# Fitting a minibinder to the DjlA N-terminal domain

A phenylalanine, with its broad, water-avoiding ring, stood among the helical residues of the site considered here. The target was the Co-chaperone DjlA N-terminal domain-containing protein from Burkholderia, and the binder was a helical miniprotein of 63 residues.

Target sequence: MRSYPQNSPQAAARIVALMLVADGHVDRREEQVIEALDVYGQLGLDAAQFARIMKDLHEDRQTSHFHATSHLGATTVNMLTHEIDAPILRRKVLQLCFAVIAADGFLADGEIETIRLILNAWAPSST

Starting binder: MSKKKKKKKERFKRLLAIIKEYLKNSYNKENKEFIAEILRALGKYIKDSEDFQKIVSAILKLV

Predicted starting complex, target first:
């Protein structure tokens, strides 16, 4: 999995992209959701930059022989969520993830697991 | 209720359970406002469900 700068728009966009590809493919409905929500614009990216992030994420998942296992999926989500520690950016990413869930019209089990892992990774300490 | 709509409702209940657990373990004023924003966004998704409204109300009372 390639690395993006800490708290970068690219790191944030990749996490939202995980919600969009949670069932293993991107179709025209998902492209329409991206444009309707202005996902990339809200993160300060243009459409070409976001499309490159989606393409790179798809390629990185294809090189993983165990991308379907929940253990490897949890490790991936934990790596990606550690790239973001700014509270305001974390909140923006979660707002976009839930907006994608709300706009999709079809909530998949993969989307539920991905958001659970993100919330667990960003949960405040109990102290 | 169609099979697709029933399955979507069950998945939404699972999502709300995850959010409730997050809130229970992480309660503070900032998380309360964030959870309220999430529930408002999700309310557009299942706006006509009485069960959903009960779950939302219960979660909001925890914060």
């Amino acid at each position: 999995m390639r690395s993006y700068p800490q708290n970068s728009p690219q790191a944030a966009a990749r996490i939202v992209a995980l919600m969009l590809v949670a069932d293993g493919h991107v179709d025209r409905r998902e492209e329409q959701v991206i444009e309707a929500l202005d996902v990339y614009g809200q993160l300060g990216l243009d459409a070409a930059q976001f499309a490159r992030i989606m393409k790179d994420l798809h390629e990185d998942r294809q090189t993983s022989h165990f991308h379907a296992t929940s253990h490897l999926g949890a490790t991936t989500v934990n790596m990606l969520t550690h790239e973001i520690d700014a509270p305001i950016l974390r909140r923006k990413v979660l707002q976009l993830c839930f907006a994608v869930i709300a706009a999709d019209g079809f909530l998949a089990d993969g989307e539920i697991e991905t958001i659970r892992l993100i919330l667990n990774a960003w949960a405040p300490s109990s102290t | 209720m169609s099979k697709k709509k029933k399955k979507k409702k069950e998945r939404f209940k699972r999502l709300l359970a995850i959010i409730k657990e997050y809130l229970k373990n992480s309660y503070n004023k900032e998380n309360k406002e964030f959870i309220a924003e999430i529930l408002r966004a999700l309310g557009k998704y299942i706006k006509d469900s009485e069960d959903f409204q009960k779950i939302v109300s219960a979660i909001l009372k925890l914060v």

Every structure and outcome here came from a predictive model rather than an experiment, and real binding may differ. The model could not place the starting binder on the target with any confidence. Each mutant was built on the running best and compared with it, and all substitutions were in the binder.

## R11->K/F34->L/A41->R

With R11->K/F34->L/A41->R, predicted binding was essentially unchanged. The mutant exchanged one positive side chain for another in helix 1, while helix 2 lost a ring and gained a charge. It docked no more convincingly than the start, which remained the running best.

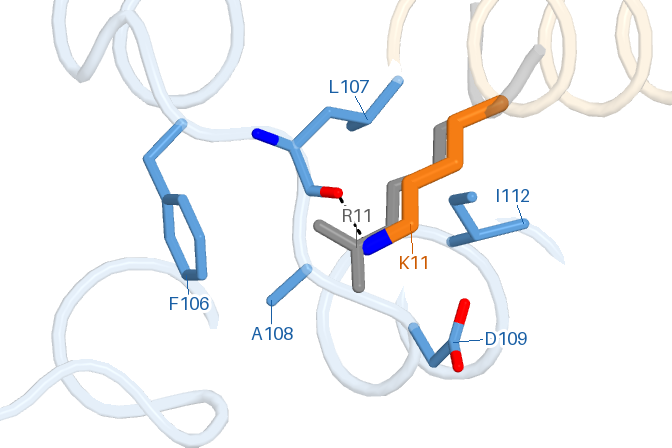
R11->K near target L107, D109 and I112, with the old side chain gray, the new one orange and target residues blue. Dashes in these pictures mark polar contacts in a single prediction; the discussion ignores those that don't recur across predictions.

## I18->Q/I19->K

I18->Q/I19->K scored below the start and was dropped. Neighboring hydrophobic residues in helix 1 became polar, perhaps removing surface useful for folding or docking. Neither design had a reliable pose, so contacts could not explain the difference.

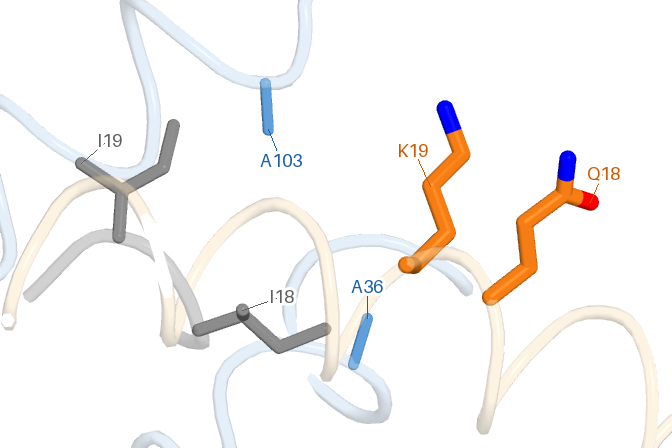
I18->Q/I19->K with target A36 and A103, the old binder laid onto the new pose.

## F12->W/N31->D

F12->W/N31->D improved predicted binding and became the running best. A credible pose now appeared. In helix 1, the larger ring of W12 rested against target I101 and L107. In helix 2, D31 formed a salt bridge with target R91, a charge pairing unavailable to neutral asparagine. Either substitution, or both, could have settled the binder into place.

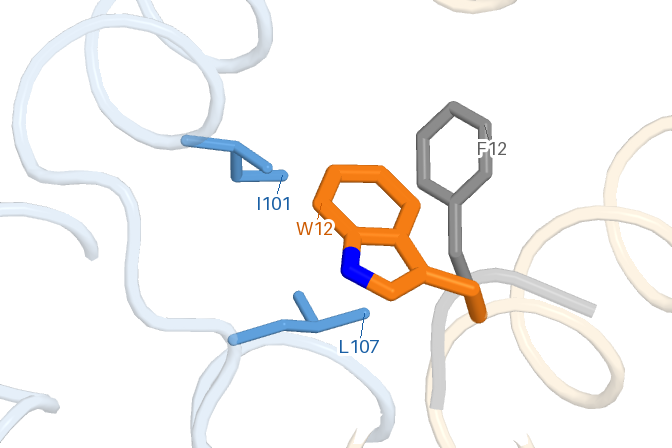
F12->W beside target I101 and L107.

## R14->F/I18->F/D31->L/F34->S

The mutant R14->F/I18->F/D31->L/F34->S scored far below the running best and was discarded. In helix 1, R14 had paired with target D109 and leaned on I112, while I18 lay against target R116. In helix 2, D31 had paired with target R91, and F34 covered target R91, L94 and Q95. Removing those charges and shrinking a ring to serine plausibly undid the interface, and the pose became uncertain.

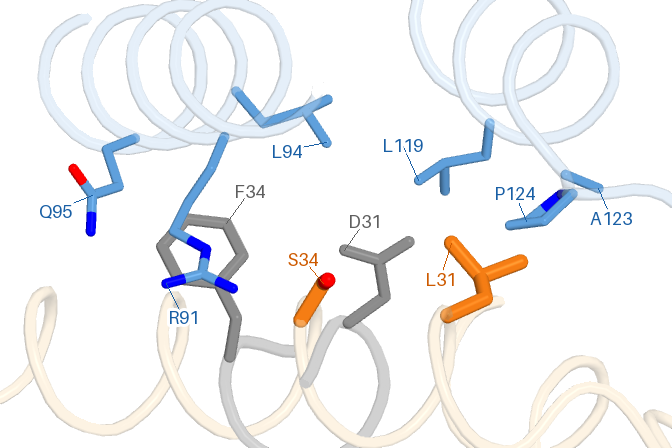
F34->S and D31->L, with target residues including R91, L94 and Q95.

## R11->K/F34->L/A41->R/I46->N

R11->K/F34->L/A41->R/I46->N was expected to enhance affinity, and all of it was carried forward. Like the arginine before it, K11 lay along target L107 and I112 and paired with D109. L34 preserved the contacts with target R91, L94 and Q95. The long R41 reached target A102, where alanine had made no lasting contact, while position 46 stayed off the interface. Elsewhere, binder E30 met target R91, and binder Y45 lost its contact and backbone hydrogen bond with target G105.

Without I46->N, these substitutions had made no difference to the start. They may have needed an established pose, or N46 may have helped indirectly.

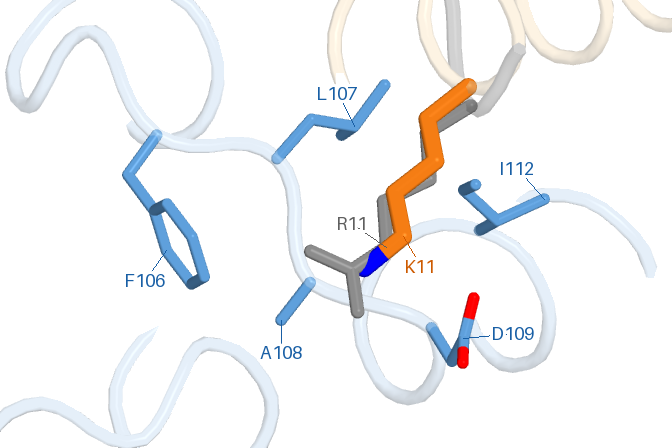
R11->K alongside target L107, D109 and I112.

## K20->E/S26->I

Predicted binding improved with K20->E/S26->I, the new running best. In the loop after helix 1, S26 had only grazed target P124, whereas I26 sat against it. A branched hydrocarbon suits proline's nonpolar ring, making this the likelier explanation. Position 20 in helix 1 had no steady partner on the target before or after, though its charge reversal could have contributed.

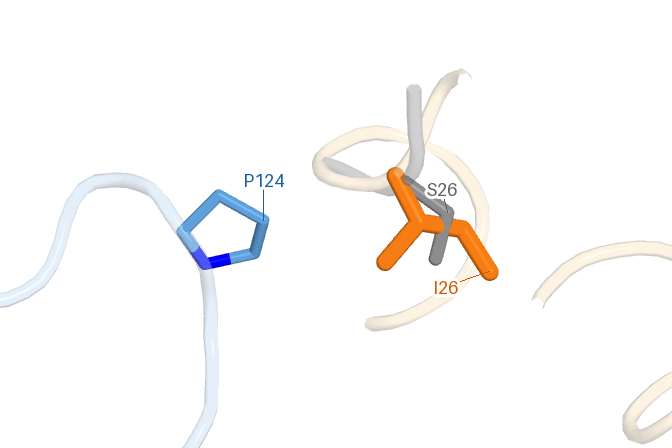
S26->I next to target P124.

## R14->H/L15->M/L34->Y/I38->D

R14->H/L15->M/L34->Y/I38->D greatly reduced predicted binding and was not kept. The model could no longer place the binder. In helix 1, R14 had paired with target D109, and L15 had touched target L107. In helix 2, L34 had lain against target R91, L94 and Q95, and I38 against target F98. Histidine lacks arginine's reach and dependable charge, and aspartate is a poor neighbor for a hydrophobic ring, but no single cause was isolated.

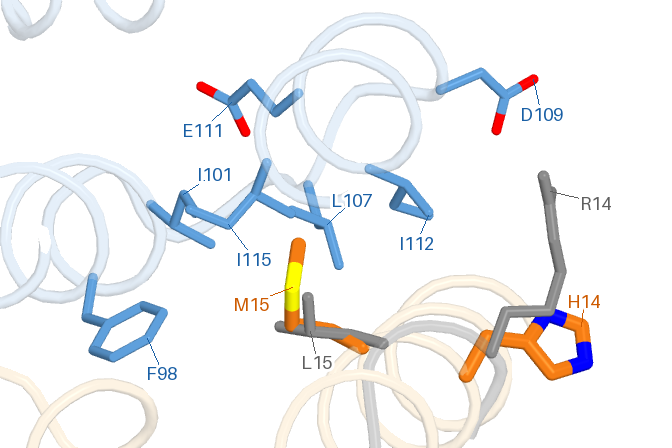
R14->H and L15->M, with target residues including L107, D109 and I112.

## Y22->L/E30->D

Y22->L/E30->D scored far below the running best, which stayed in place. Y22 in helix 1 had spanned target L119 and A123, and E30 in helix 2 had rested on target R91. Both replacements looked conservative, yet no dependable pose survived. Each shortened a side chain, suggesting that reach mattered at one or both positions.

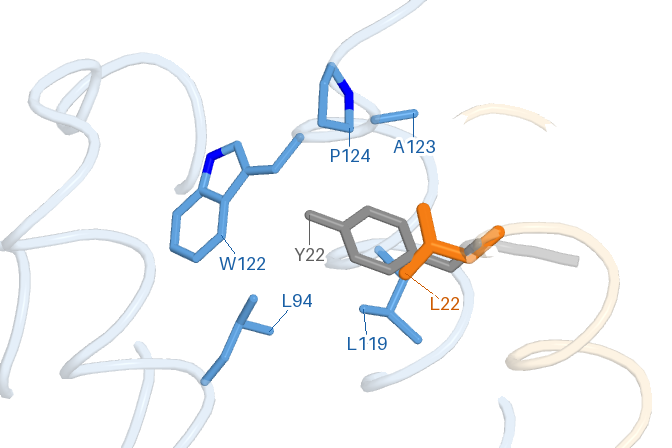
Y22->L near target L119, W122 and A123.

## I26->A/R41->Y

I26->A/R41->Y was expected to reduce affinity and was set aside. Alanine in the loop scarcely reached target P124, much like the original serine. Y41 met target A99 and A102 just as R41 had, and binder E37 gained a hydrogen bond to target Q95. The thinner cover over the proline was the most visible cost, although losing the charge at position 41 might also have mattered.

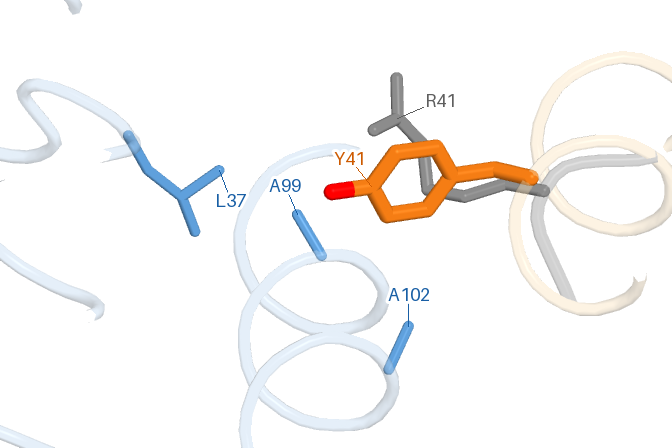
R41->Y with target L37, A99 and A102.

## N25->K/Y45->L

N25->K/Y45->L scored above the running best and replaced it. Near the end of helix 1, N25 had merely brushed target P124, while K25 lay against target A123. Lysine's long hydrocarbon stem can cover a small nonpolar residue while its charge stays in water. In helix 2, L45 kept the contact with target A102, so a ring was apparently unnecessary there. The gain belonged to the pair.

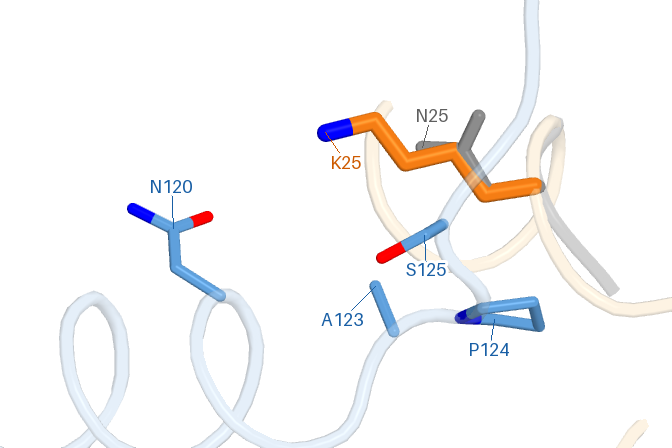
N25->K near target N120, A123 and P124.

## K11->E/Y22->E/L34->V

Predicted binding fell sharply with K11->E/Y22->E/L34->V, and the mutant was rejected. K11 had paired with target D109, so glutamate would have set like charges together. E22 replaced the ring over target L119 and A123 with another acid, and V34 offered less reach toward target R91, L94 and Q95. Any of these could explain why the docking became unreliable.

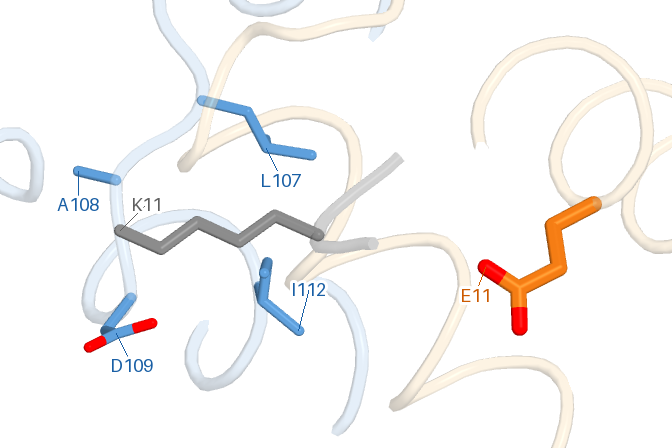
K11->E near target L107, D109 and I112, the mutant laid onto the earlier design's pose.

## R14->M/I38->Y

R14->M/I38->Y scored below the running best and went no further. M14 kept neither the salt bridge to target D109 nor the contact with I112. Y38 still touched target F98, but that ring gained binder I35 as a neighbor and lost binder I19. The missing charge pair, the rearranged packing, or both may have been responsible.

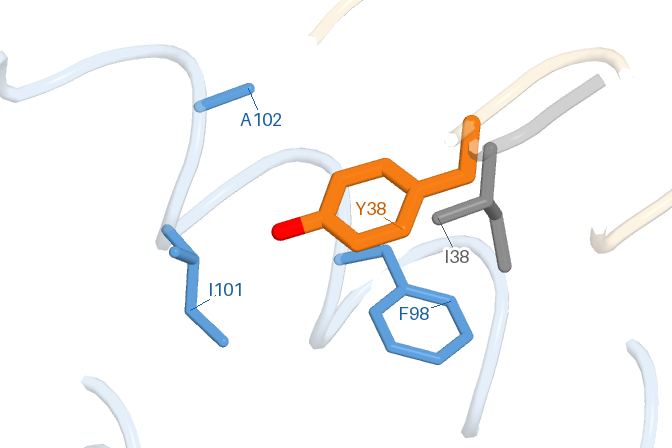
I38->Y beside target F98, I101 and A102.

## K25->S/I38->L

K25->S/I38->L was expected to reduce affinity substantially and was abandoned. The short S25 gave up target A123 and only skimmed P124. L38 lost hold of target F98, although leucine differs from isoleucine only in its branching. The whole pose shifted: binder W12, E30 and L34 parted from target L107, R91 and L94, respectively, while binder K8 met target G105. Side-chain shape seemed to matter along with hydrophobicity.

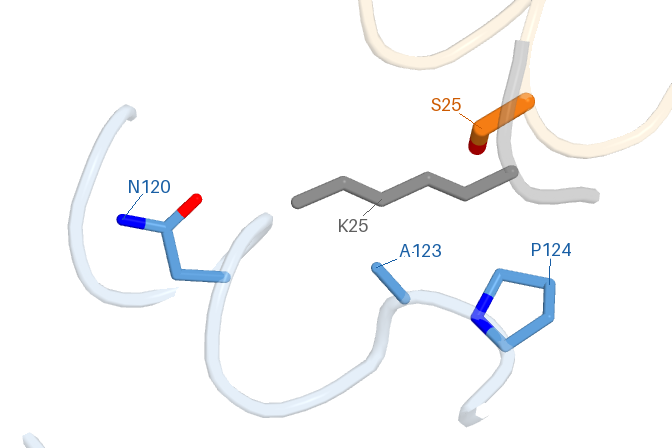
K25->S near target N120, A123 and P124.

## K11->E/E30->T

With K11->E/E30->T, predicted binding was greatly reduced, and the running best stood. Glutamate again replaced the partner of target D109, while threonine shortened the side chain lying on target R91. The model again found no trustworthy pose. Both mutants carrying E11 fared this way, consistent with charge repulsion, though neither tested it alone.

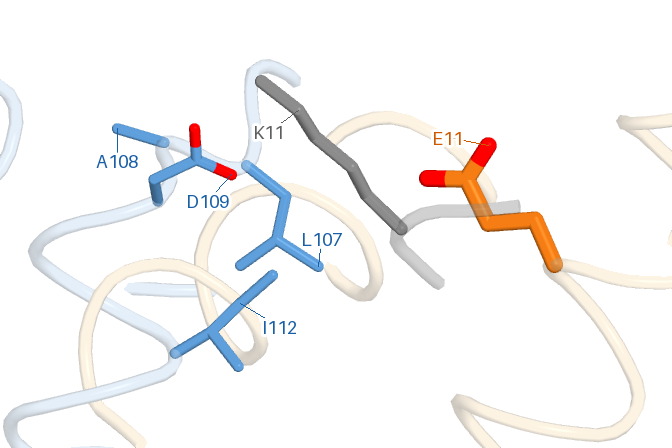
K11->E with target L107, A108, D109 and I112, the mutant laid onto the earlier design's pose.

## K8->R/L42->F/F52->I

K8->R/L42->F/F52->I improved predicted binding and became the running best. In helix 2, L42 had made no lasting contact, but F42 reached target F98, I101 and A102. An aromatic ring suits that nonpolar patch and offered the most direct explanation, though it was not tested separately.

In helix 1, R8 gave up lysine's hydrogen bond to the backbone of target G105, while K11 gained one to the backbone of target L107. Binder W12 left target I101, and position 52 in helix 3 remained off the interface.

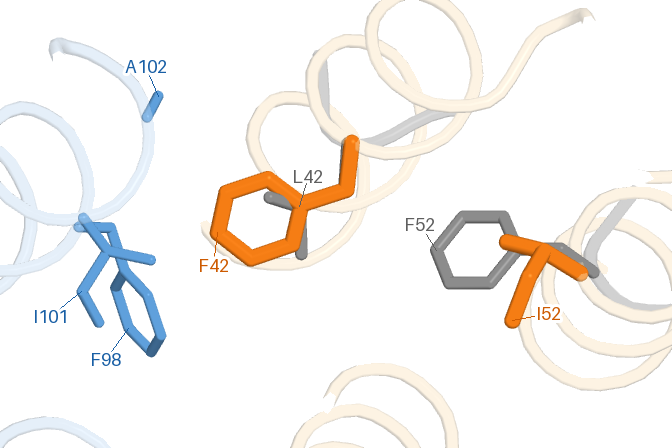
L42->F and F52->I, with target F98, I101 and A102.

## K4->R/E30->K

K4->R/E30->K left predicted binding about unchanged and was not adopted. Position 4 in helix 1 had no steady contact either way. K30 lay against target R91 as glutamate had, despite the reversed charge, while binder I26 slipped off target P124. Given the earlier mutants with aspartate and threonine, length may have counted for more than charge at position 30.

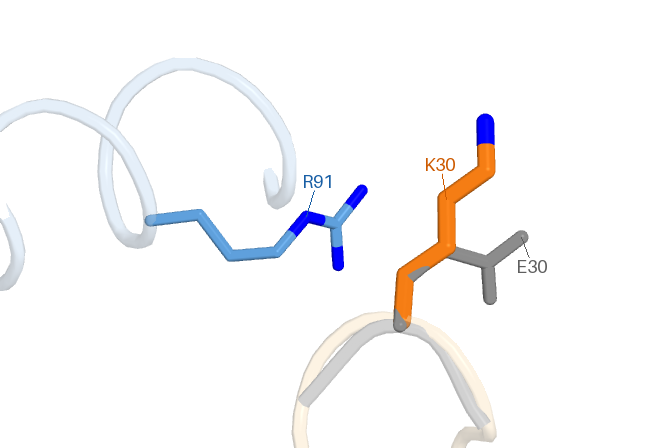
E30->K beside target R91.

## Y22->W/K25->W

Y22->W/K25->W scored about level with the running best, which was retained. W22 kept target L119 and traded A123 for L94 and F98, while W25 spread across target L119, W122, A123 and P124. However, binder K11 lost its salt bridge to target D109, binder I26 left target P124, and binder L34 left target R91. The broader aromatic contact was apparently offset by these losses.

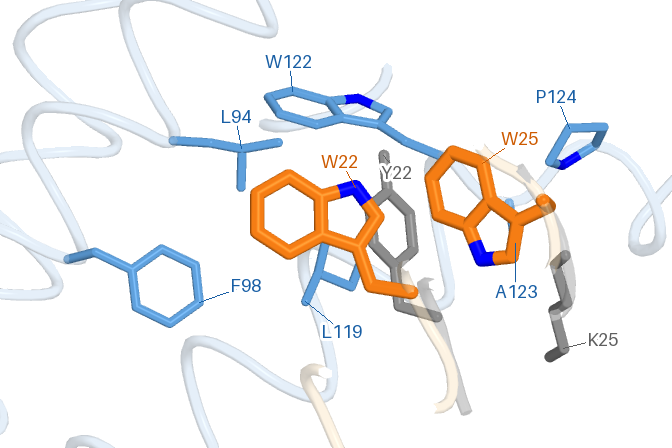
Y22->W/K25->W among target L94, F98, L119, W122, A123 and P124.

## What this target wanted from a binder

The best design overall was the mutant that added K8->R/L42->F/F52->I. It scored far above the start and had a confidently modelled interface.

Its sequence: MSKKKKKRKEKWKRLLAIIEEYLKKIYNKEDKELIAEILRRFGKLNKDSEDIQKIVSAILKLV

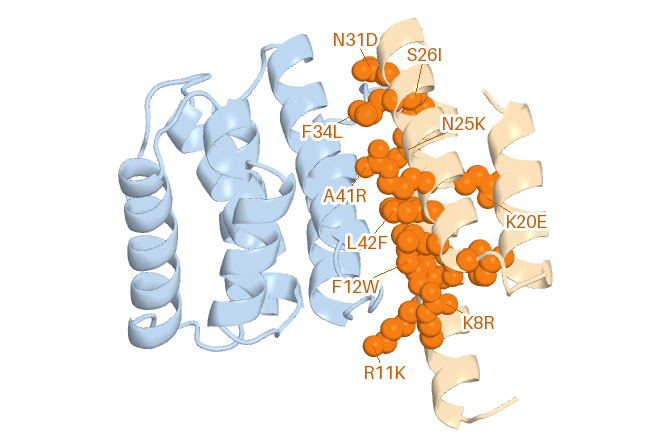
The whole final complex, with the target pale blue, the binder pale orange and side chains that differ from the start as orange spheres.

The predictions favored a hydrophobic center supplied by the binder's first two helices. Binder I19, I38 and F42 gathered around target F98, with isoleucine the best-supported choice at position 38. Binder W12 and L15 covered target L107, I18 lay on target R116, and L34 met target R91, L94 and Q95. Binder R41 and L45 joined F42 over target A102.

Around that center, they favored complementary charges: K11 and R14 on the binder facing target D109, and binder D31 facing target R91, with a long side chain of either charge at position 30. Toward target L119, A123 and P124, they favored an aromatic residue at binder position 22, a long or large one at 25 and a substantial hydrophobe at 26.

Most of these preferences were inferred from combined substitutions. With that caution, the predictions argued against acids at binder positions 11, 22 and 38, against removing the charge at 14, and against shortening the side chains at 22, 25, 26 and 30. Extra bulk offered no predicted advantage when it came at the cost of existing contacts.